The target is a DUSAM domain-containing protein from Archangiaceae, possibly just one domain of it: MNEPHDWDKVLGLYARLERNEAIEPNADVHALCRRVARDVAISDDDAERALLTTQGTETLVREMRRRIFEGSRRLSRAFAESDRRKKSGDVAGAREVLEGVLAVEIVPLYRQHATTMLDYVDDPED

The starting binder is an antibody Fv: VH: QVQLQQSGPEDVKPGASVKISCKASGYRITSKGVDLNWVKQSPGKGLEWLAHIMKNGQKVYNPSLKSRATLTVDKSSSTVYLELRSLTSEDSSVYYCARVILRSFSLVMAYWGQGTTVTVSS VL: DIVMTQTPSSLPVSLGDQASISCRSSQSLLYLYINNSLEWYLQKPGQSPKLLIYKASNRFSGVPDRFSGSGSGTDFTLKISRVEAEDLGIYYCFQYGPNTSTFGAGTKLELK

In silico complex, binder last:
């Protein structure tokens, strides 16, 4: 039996909020929020402060979803643009696009993807 | 063409260690670092990803290895080594190395070694 | 981390049949793996695995056009329009991840 990933669970909580449904403040929800806050570069102190109230918890869920969604979209656009520039022979431009992501992205997972692709950007495609 | 040549079969006892090599060769094998995945296949079972050494030297291991594995690189010979320690009969498998390439901004395992059979027997 | 579930585990066919193999990820690959890191590999008896499909739907060099991949997010499919003898073997879906990468359990395509 496959458990949903923590990020999918947070997106589920967000969907409830968008339907004006309450998030039940229980230990499982708080543990989830603490884990995902770390994943998206929200400090432990900020996460704990948010979790003190129902409104704080909802704000935290929205911010975590925002970082996940916007970071994913930012990378997706950057990878597509870098690929296009590289295929047209503009490797320096492809590198610039990836470097532009690293200049603004704070989510460790998305920085990791960008750094990995930056390491390969100069390689010829076979 | 990139070719991957792995070391030969290993017969070992439980509790021992083994060090498997994967040597990359091809038209321009010395111009870049070595970026390889290691993949395990137990008898009658499927493929299991074990580890990845990235071009920048960063190493990522499958948690299932429980810190029993070490990747090392000899850049002068374009050879990567996978050391597996504290072997049990469950480690009896064929071990493949696979080189990653970039294709349309996707990382793919396009080149595979021939496999190294490790047999752990009491 | 991510579990890749393949169905069926065994797929008996006659030569010339269409075959369809499913791969489902435990999490959406859209948010974790932006470049759609879903790949398909074939391992023929006695051989090393070979790459067939990358980015869910792109055929690798030399792969016949009877192979097609589709899907996104959590649900992915590999289709073979007319099975040939050289297509027999075990098919694996695979995804790259920043911390771990995962194969599905495999689907054996075999003659009935």
């Amino acid at each position: 039996m496959n458990e949903p990933h923590d990020w999918d669970k947070v997106l589920g909580l967000y969907a409830r909020l968008e339907r004006n449904e309450a998030i039940e403040p229980n230990a499982d929800v708080h543990a989830l929020c603490r884990r995902v806050a770390r994943d998206v570069a929200i400090s432990d102190d900020d996460a704990e402060r948010a979790l003190l109230t129902t409104q704080g918890t909802e704000t935290l869920v929205r911010e975590m979803r925002r970082r996940i969604f916007e970071g994913s979209r930012r990378l997706s656009r950057a990878f597509a643009e870098s690929d296009r520039r590289k295929k047209s022979g503009d490797v320096a431009g492809a590198r610039e696009v990836l470097e532009g992501v690293l200049a603004v992205e704070i989510v460790p997972l998305y920085r990791q993807h960008a750094t990995t692709m930056l390491d390969y950007v100069d390689d010829p495609e076979d | 063409q990139v070719q991957l040549q792995q070391s030969g079969p290993e017969d070992v006892k439980p509790g021992a260690s083994v060090k498997i090599s994967c040597k990359a060769s091809g038209y321009r094998i010395t111009s870049k670092g070595v970026d390889l995945n290691w993949v395990k296949q137990s008898p009658g079972k499927g493929l299991e990803w074990l580890a990845h050494i990235m071009k920048n030297g960063q190493k990522v291991y499958n948690p299932s290895l429980k810190s029993r594995a070490t990747l090392t690189v000899d850049k002068s010979s374009s050879t990567v080594y996978l050391e597996l320690r504290s072997l049990t009969s469950e480690d009896s498998s064929v071990y493949y190395c696979a080189r990653v390439i970039l294709r349309s901004f996707s990382l793919v395992m396009a080149y595979w070694g021939q496999g190294t059979t490790v047999t752990v027997s009491s | 981390d991510i579990v890749m579930t393949q169905t069926p585990s065994s797929l008996p066919v006659s030569l010339g049949d269409q075959a369809s193999i499913s791969c489902r990820s435990s999490q959406s690959l859209l948010y974790l793996y932006i470049n759609n890191s879903l790949e398909w590999y074939l391992q023929k008896p006695g051989q090393s695995p070979k790459l067939l499909i990358y980015k869910a739907s792109n055929r690798f060099s030399g792969v016949p056009d009877r192979f097609s991949g589709s899907g996104s997010g959590t649900d992915f499919t590999l289709k073979i329009s007319r099975v040939e003898a050289e297509d027999l073997g075990i098919y694996y879906c695979f995804q790259y991840g920043p911390n771990t990468s995962t194969f599905g359990a495999g689907t054996k395509l075999e003659l009935k």

Binder residues carry H: or L: for the heavy or light chain, and target residues have no prefix. Numbering is sequential along each chain. All structures and binding outcomes here are computed, not measured.

The site is mostly helical. In the starting design, the heavy chain surrounds Tyr120, reaches a patch around Phe79 and Met117, and meets the acidic tail from Asp123 to Asp126. The light chain covers Ser72, Leu75, Tyr110, His113 and the N-terminal stretch around Trp7.

## Trial 1: H:L102I/H:R103V

In CDR-H3, H:Leu102 rests against Tyr120, while H:Arg103 grazes Glu125 and Asp126. The prediction flags these swaps as a possible affinity loss, so the starting design stays.

H:Ile102 touches Tyr120 and Met117, but H:Val103 has no lasting contact, and neighbouring H:Ser104 loses its backbone hydrogen bond to Glu125. Removing a positive charge beside the acidic tail may be the cost, though neither swap is tested alone.

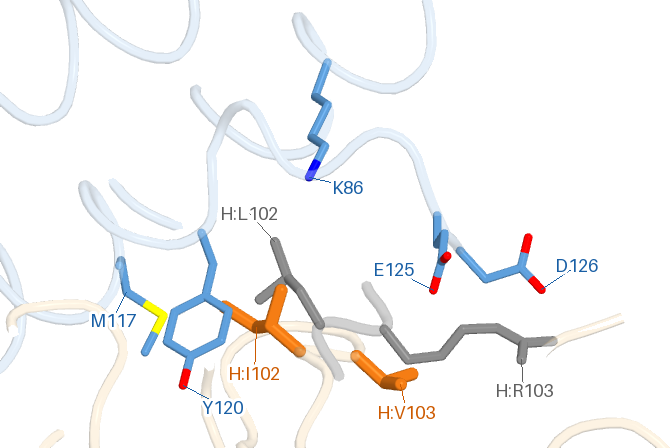
H:L102I/H:R103V near Met117, Tyr120, Glu125 and Asp126, with old side chains gray, new ones orange and target residues blue. These views use one predicted model apiece and draw its polar contacts as dashes; the text counts only contacts that most of the models share.

## Trial 2: H:F105M/L:P98L

H:Phe105 in CDR-H3 lies against Phe79, Ser82, Asp83, Leu98 and Met117, and L:Pro98 in CDR-L3 meets Leu109, Gln112 and His113. The predicted consequence is strengthened binding, and both swaps are kept.

The pose shifts. H:Met105 holds much the same patch, L:Leu98 trades Leu109 for Thr116, and H:Arg103 settles against Glu125, while L:Tyr31 leaves Ile68 and Phe69. Flexible methionine and longer-reaching leucine may seat the loops better on the helices, but their contributions cannot be separated.

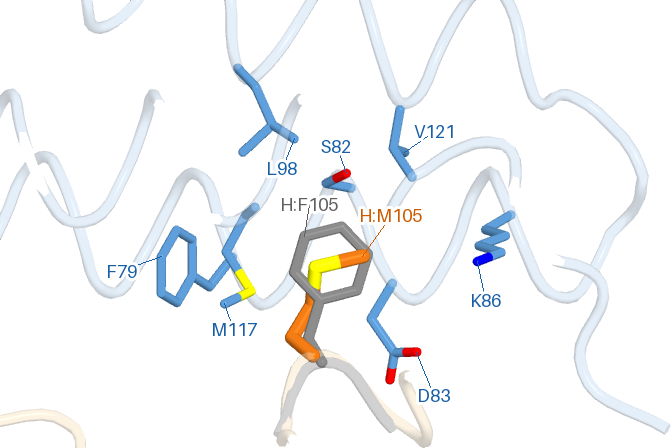
H:F105M among Phe79, Ser82, Asp83, Leu98 and Met117.

## Trial 3: H:I101A

H:Ile101 in CDR-H3 initially touches Asp126 but has no consistent partner in the shifted pose. Versus the best design so far, the alanine variant is predicted to be the stronger binder, and it carries forward.

H:Ala101 also stays off the target, while adjacent H:Leu102 gains contact with Lys86. The benefit is probably indirect, with a smaller side chain letting the loop settle.

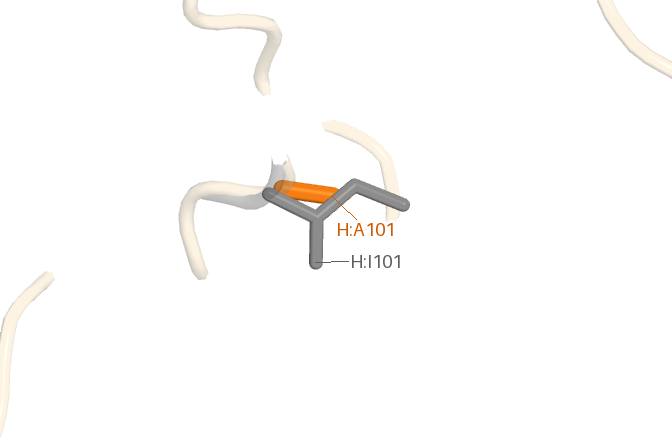
H:I101A, with no target residue close enough to draw.

## Trial 4: H:D35V/L:Y31N

H:Asp35 in CDR-H1 touches and hydrogen-bonds to Tyr120, while L:Tyr31 in CDR-L1 only brushes Trp7 and Asp8. The pair is flagged for a large predicted affinity loss and is dropped.

H:Val35 still touches Tyr120 but cannot make the side-chain hydrogen bond, and L:Asn31 has no stable contact. The loss may reflect a nonpolar group replacing Tyr120's polar partner, the removal of an aromatic ring from CDR-L1, or both.

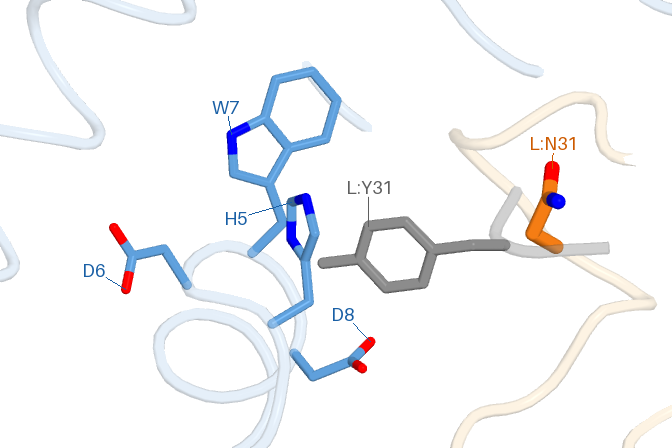
L:Y31N beside His5, Trp7 and Asp8.

## Trial 5: H:N56R/H:L102S

H:Asn56 in CDR-H2 only just reaches Asp119, and H:Leu102 contacts Lys86 and Tyr120. The modelled consequence is stronger binding, making this the best design so far.

H:Arg56 forms a salt bridge with Asp119, and H:Lys55 gains a hydrogen bond to that residue's backbone. H:Ser102 keeps Tyr120 but releases Lys86. The charge pairing looks favorable, yet a small polar residue near the charged tail could matter as much.

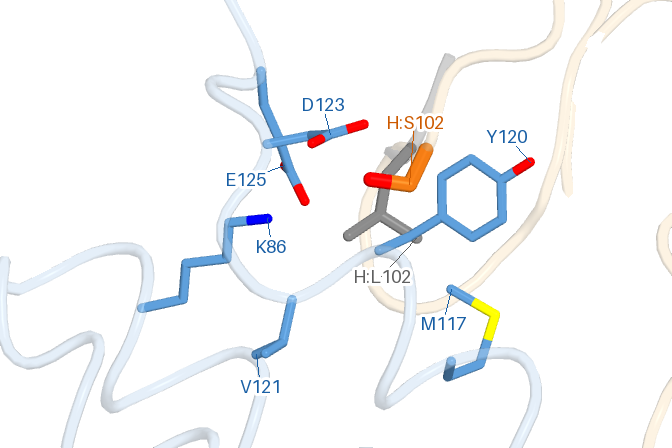
H:L102S near Lys86, Tyr120, Asp123 and Glu125.

## Trial 6: H:Q58Y/L:I34F

H:Gln58 in CDR-H2 has no regular target contact at this stage, and L:Ile34 in CDR-L1 leans on Leu75. Against the best design so far, this variant is expected to be the weaker binder, and it is set aside.

L:Phe34 extends to Ser76 and Phe79 while keeping Leu75, and H:Tyr58 finds no partner. The contacts do not explain the loss.

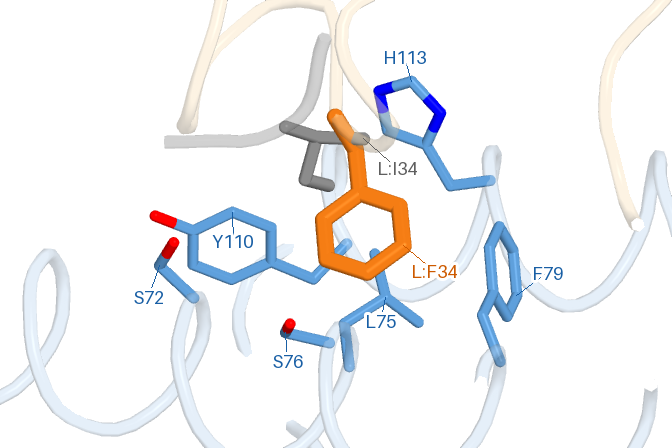
L:I34F beside Leu75, Ser76 and Phe79.

## Trial 7: H:R56K/H:L107M

H:Arg56 pairs with Asp119, and H:Leu107 in CDR-H3 sits against Met117 and Tyr120. The computed flag is a possible affinity loss, so neither swap is kept.

H:Lys56 preserves the salt bridge, whereas H:Met107 keeps Tyr120 but moves from Met117 to Thr116. Branched leucine may fit this hydrophobic spot better, although the lysine cannot be cleared of blame.

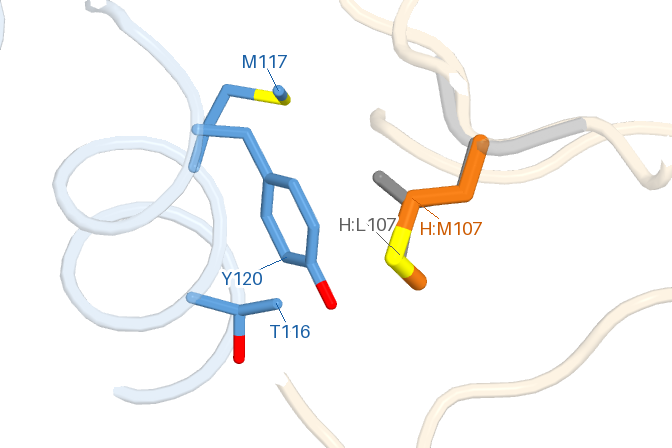
H:L107M with Thr116, Met117 and Tyr120.

## Trial 8: H:K55M/L:Y31I

H:Lys55 in CDR-H2 forms a salt bridge with Asp123, hydrogen-bonds to the Asp119 backbone, and bonds to Tyr120 through its own backbone. L:Tyr31 still skims Trp7 and Asp8. The expected consequence is weakened binding, and the pair is discarded.

H:Met55 stays against Asp119 and Tyr120 but loses all those polar links, and L:Ile31 touches His5. New bonds from H:Ser102 to Asp123 and H:Arg103 to Asp126 apparently do not compensate. Losing lysine's charge on an acidic surface is a plausible cause, though the missing tyrosine may contribute.

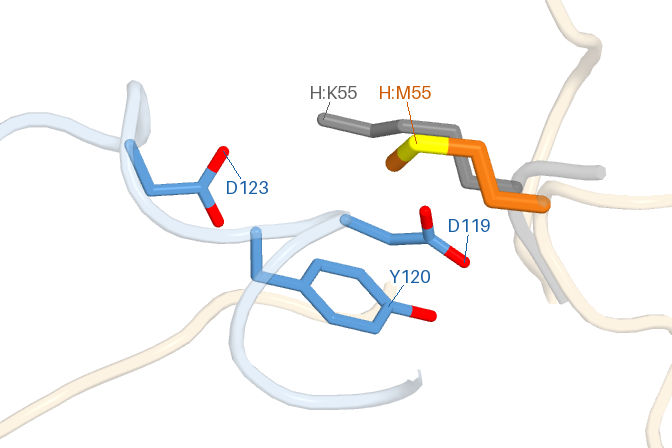
H:K55M beside Asp119, Tyr120 and Asp123.

## Trial 9: H:R56N/H:V100I

H:Arg56 holds its salt bridge to Asp119, and H:Val100 in CDR-H3 touches Tyr120. The variant is predicted to bind about as well as the best design so far, which stays in place.

The restored H:Asn56 hardly reaches Asp119, while H:Ile100 remains on Tyr120. Unless isoleucine offsets a loss, the salt bridge adds little, which suggests that H:L102S matters in trial 5.

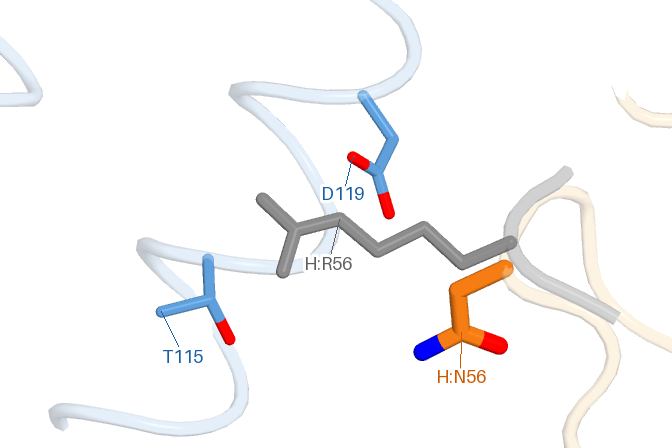
H:R56N near Thr115 and Asp119.

## Trial 10: H:M54L/L:Y33N

H:Met54 in CDR-H2 lies against Tyr120, and L:Tyr33 in CDR-L1 has no persistent contact. The prediction flags a possible affinity gain, and both swaps carry forward.

The new contacts are faint: H:Leu54 grazes Thr116 and Tyr120, and L:Asn33 brushes His113. Nearby, L:Asn35 now meets Phe79. A better-seated CDR-L1 could account for the gain, but the contacts offer limited evidence.

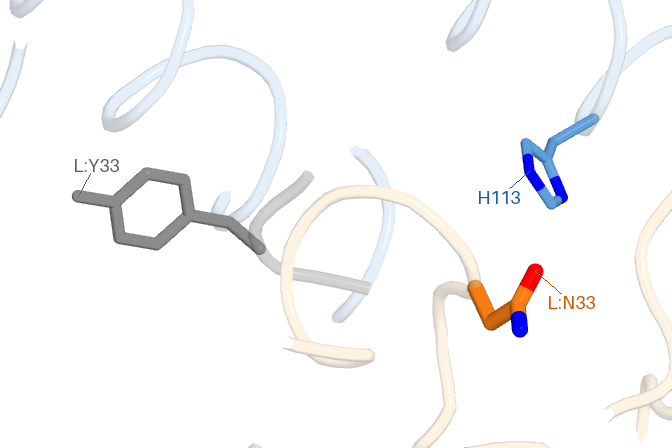
L:Y33N near His113, with the old binder laid onto the new pose.

## Trial 11: H:R28T/L:L98I

H:Arg28 in CDR-H1 has marginal contact with Asp126, and L:Leu98 covers Gln112, His113 and Thr116. The predicted consequence is preserved binding, and the swaps are not adopted.

L:Ile98 covers the same residues, so either aliphatic shape seems to serve. H:Thr28 sits off the target, and H:Lys55 loses its hydrogen bond to the Asp119 backbone without evident cost.

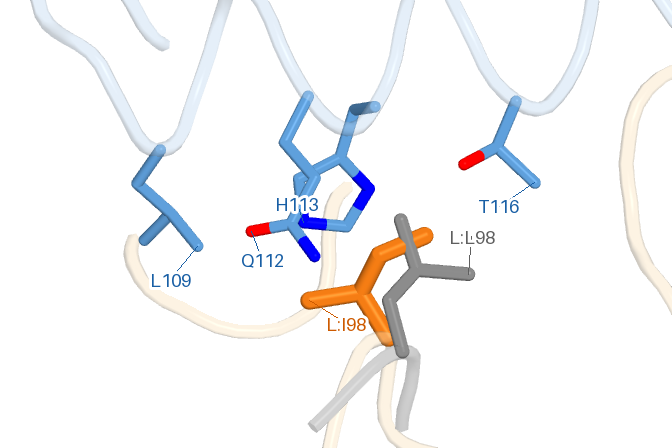
L:L98I beside Gln112, His113 and Thr116.

## Trial 12: H:M105N/L:I34W

H:Met105 contacts Phe79, Ser82, Asp83 and Met117, while L:Ile34 now spans Ser72, Leu75, Phe79, Tyr110 and His113. Versus the best design so far, this is modelled as a roughly equal binder, and it is not carried forward.

H:Asn105 keeps Phe79 and Met117 and hydrogen-bonds to the Phe79 backbone. L:Trp34 lies across Phe79, His113, Thr116 and Met117, with its backbone bonded to His113. The new bonds and broad ring may balance the packing given up.

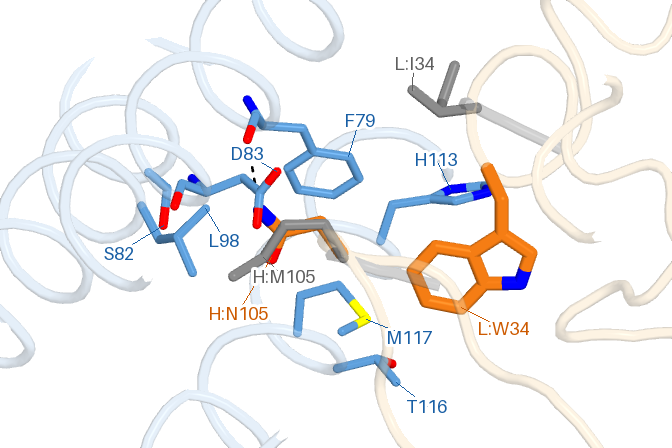
H:M105N/L:I34W around Phe79, His113, Thr116 and Met117.

## Trial 13: H:R28F/H:D35E

H:Arg28 skims Asp126, and H:Asp35 hydrogen-bonds to Tyr120. The computed flag is probably no change in affinity, so the best design so far stands.

H:Phe28 finds no partner, and H:Glu35 touches Tyr120 without the hydrogen bond. That bond alone is therefore unlikely to explain trial 4, where the lost charge or the removal of L:Tyr31 may matter more.

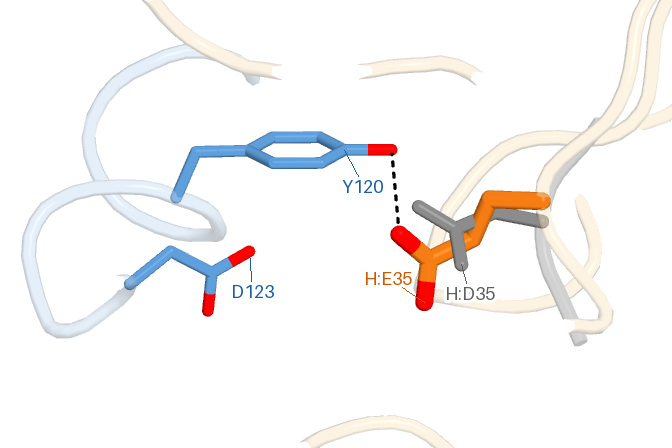
H:D35E near Tyr120 and Asp123.

## Trial 14: H:S102P/L:I34V

H:Ser102 touches Tyr120, and L:Ile34 bridges the helices bearing Leu75 and His113. The expected consequence is essentially unchanged binding, and neither swap is retained.

H:Pro102 keeps Tyr120 and adds Asp123, while L:Val34 exchanges Ser72 for Ser76 and holds its other partners. Both compact replacements seem to preserve the existing fit.

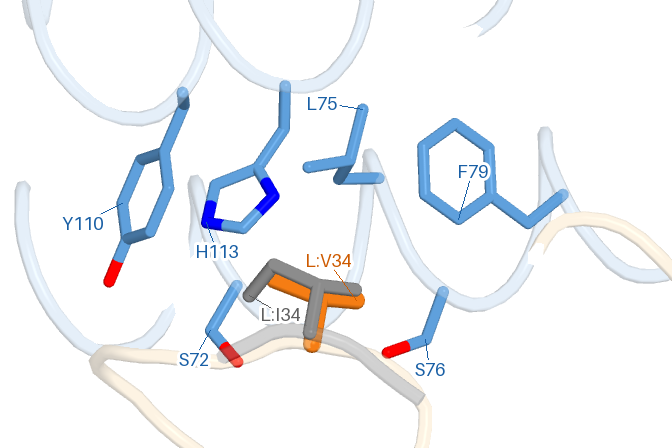
L:I34V among Ser72, Leu75, Ser76, Phe79, Tyr110 and His113.

## The final design and what the target favors

The overall best design comes from trial 10: VH: QVQLQQSGPEDVKPGASVKISCKASGYRITSKGVDLNWVKQSPGKGLEWLAHILKRGQKVYNPSLKSRATLTVDKSSSTVYLELRSLTSEDSSVYYCARVASRSMSLVMAYWGQGTTVTVSS VL: DIVMTQTPSSLPVSLGDQASISCRSSQSLLYLNINNSLEWYLQKPGQSPKLLIYKASNRFSGVPDRFSGSGSGTDFTLKISRVEAEDLGIYYCFQYGLNTSTFGAGTKLELK

It carries H:M54L/H:N56R/H:I101A/H:L102S/H:F105M and L:Y33N/L:P98L. It is predicted to bind far better than the start, with a confidently modelled interface.

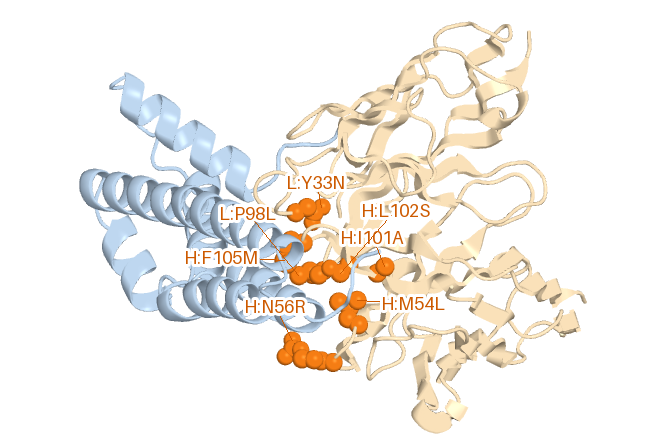
The final complex, with the target pale blue, the binder pale orange and side chains that differ from the start as orange spheres.

The predictions favor a heavy chain that encloses Tyr120 with aliphatic residues at H:100 and H:107 and an acidic one at H:35. Around it, they favor positive charge facing the acidic tail, with H:Lys55 at Asp123 and H:Arg103 at Glu125. The H:Arg56 salt bridge appears optional. Alanine at H:101 is the only gain isolated by a single swap, and compact serine or proline suits H:102. Methionine or asparagine at H:105 covers Phe79 and Met117.

On the light chain, the predictions favor leucine or isoleucine at L:98 against Gln112, His113 and Thr116. They also favor a hydrophobic L:34, with no evident reward for extra bulk, and keeping L:Tyr31, which finishes against Trp7, Leu11, Ile68 and Ser72.

Swaps to avoid are those that remove the charge at H:35, H:55 or H:103, replace L:Tyr31, put methionine at H:107, or combine H:Q58Y with L:I34F. Each warning comes from paired swaps, so the predicted cost at any one position remains uncertain.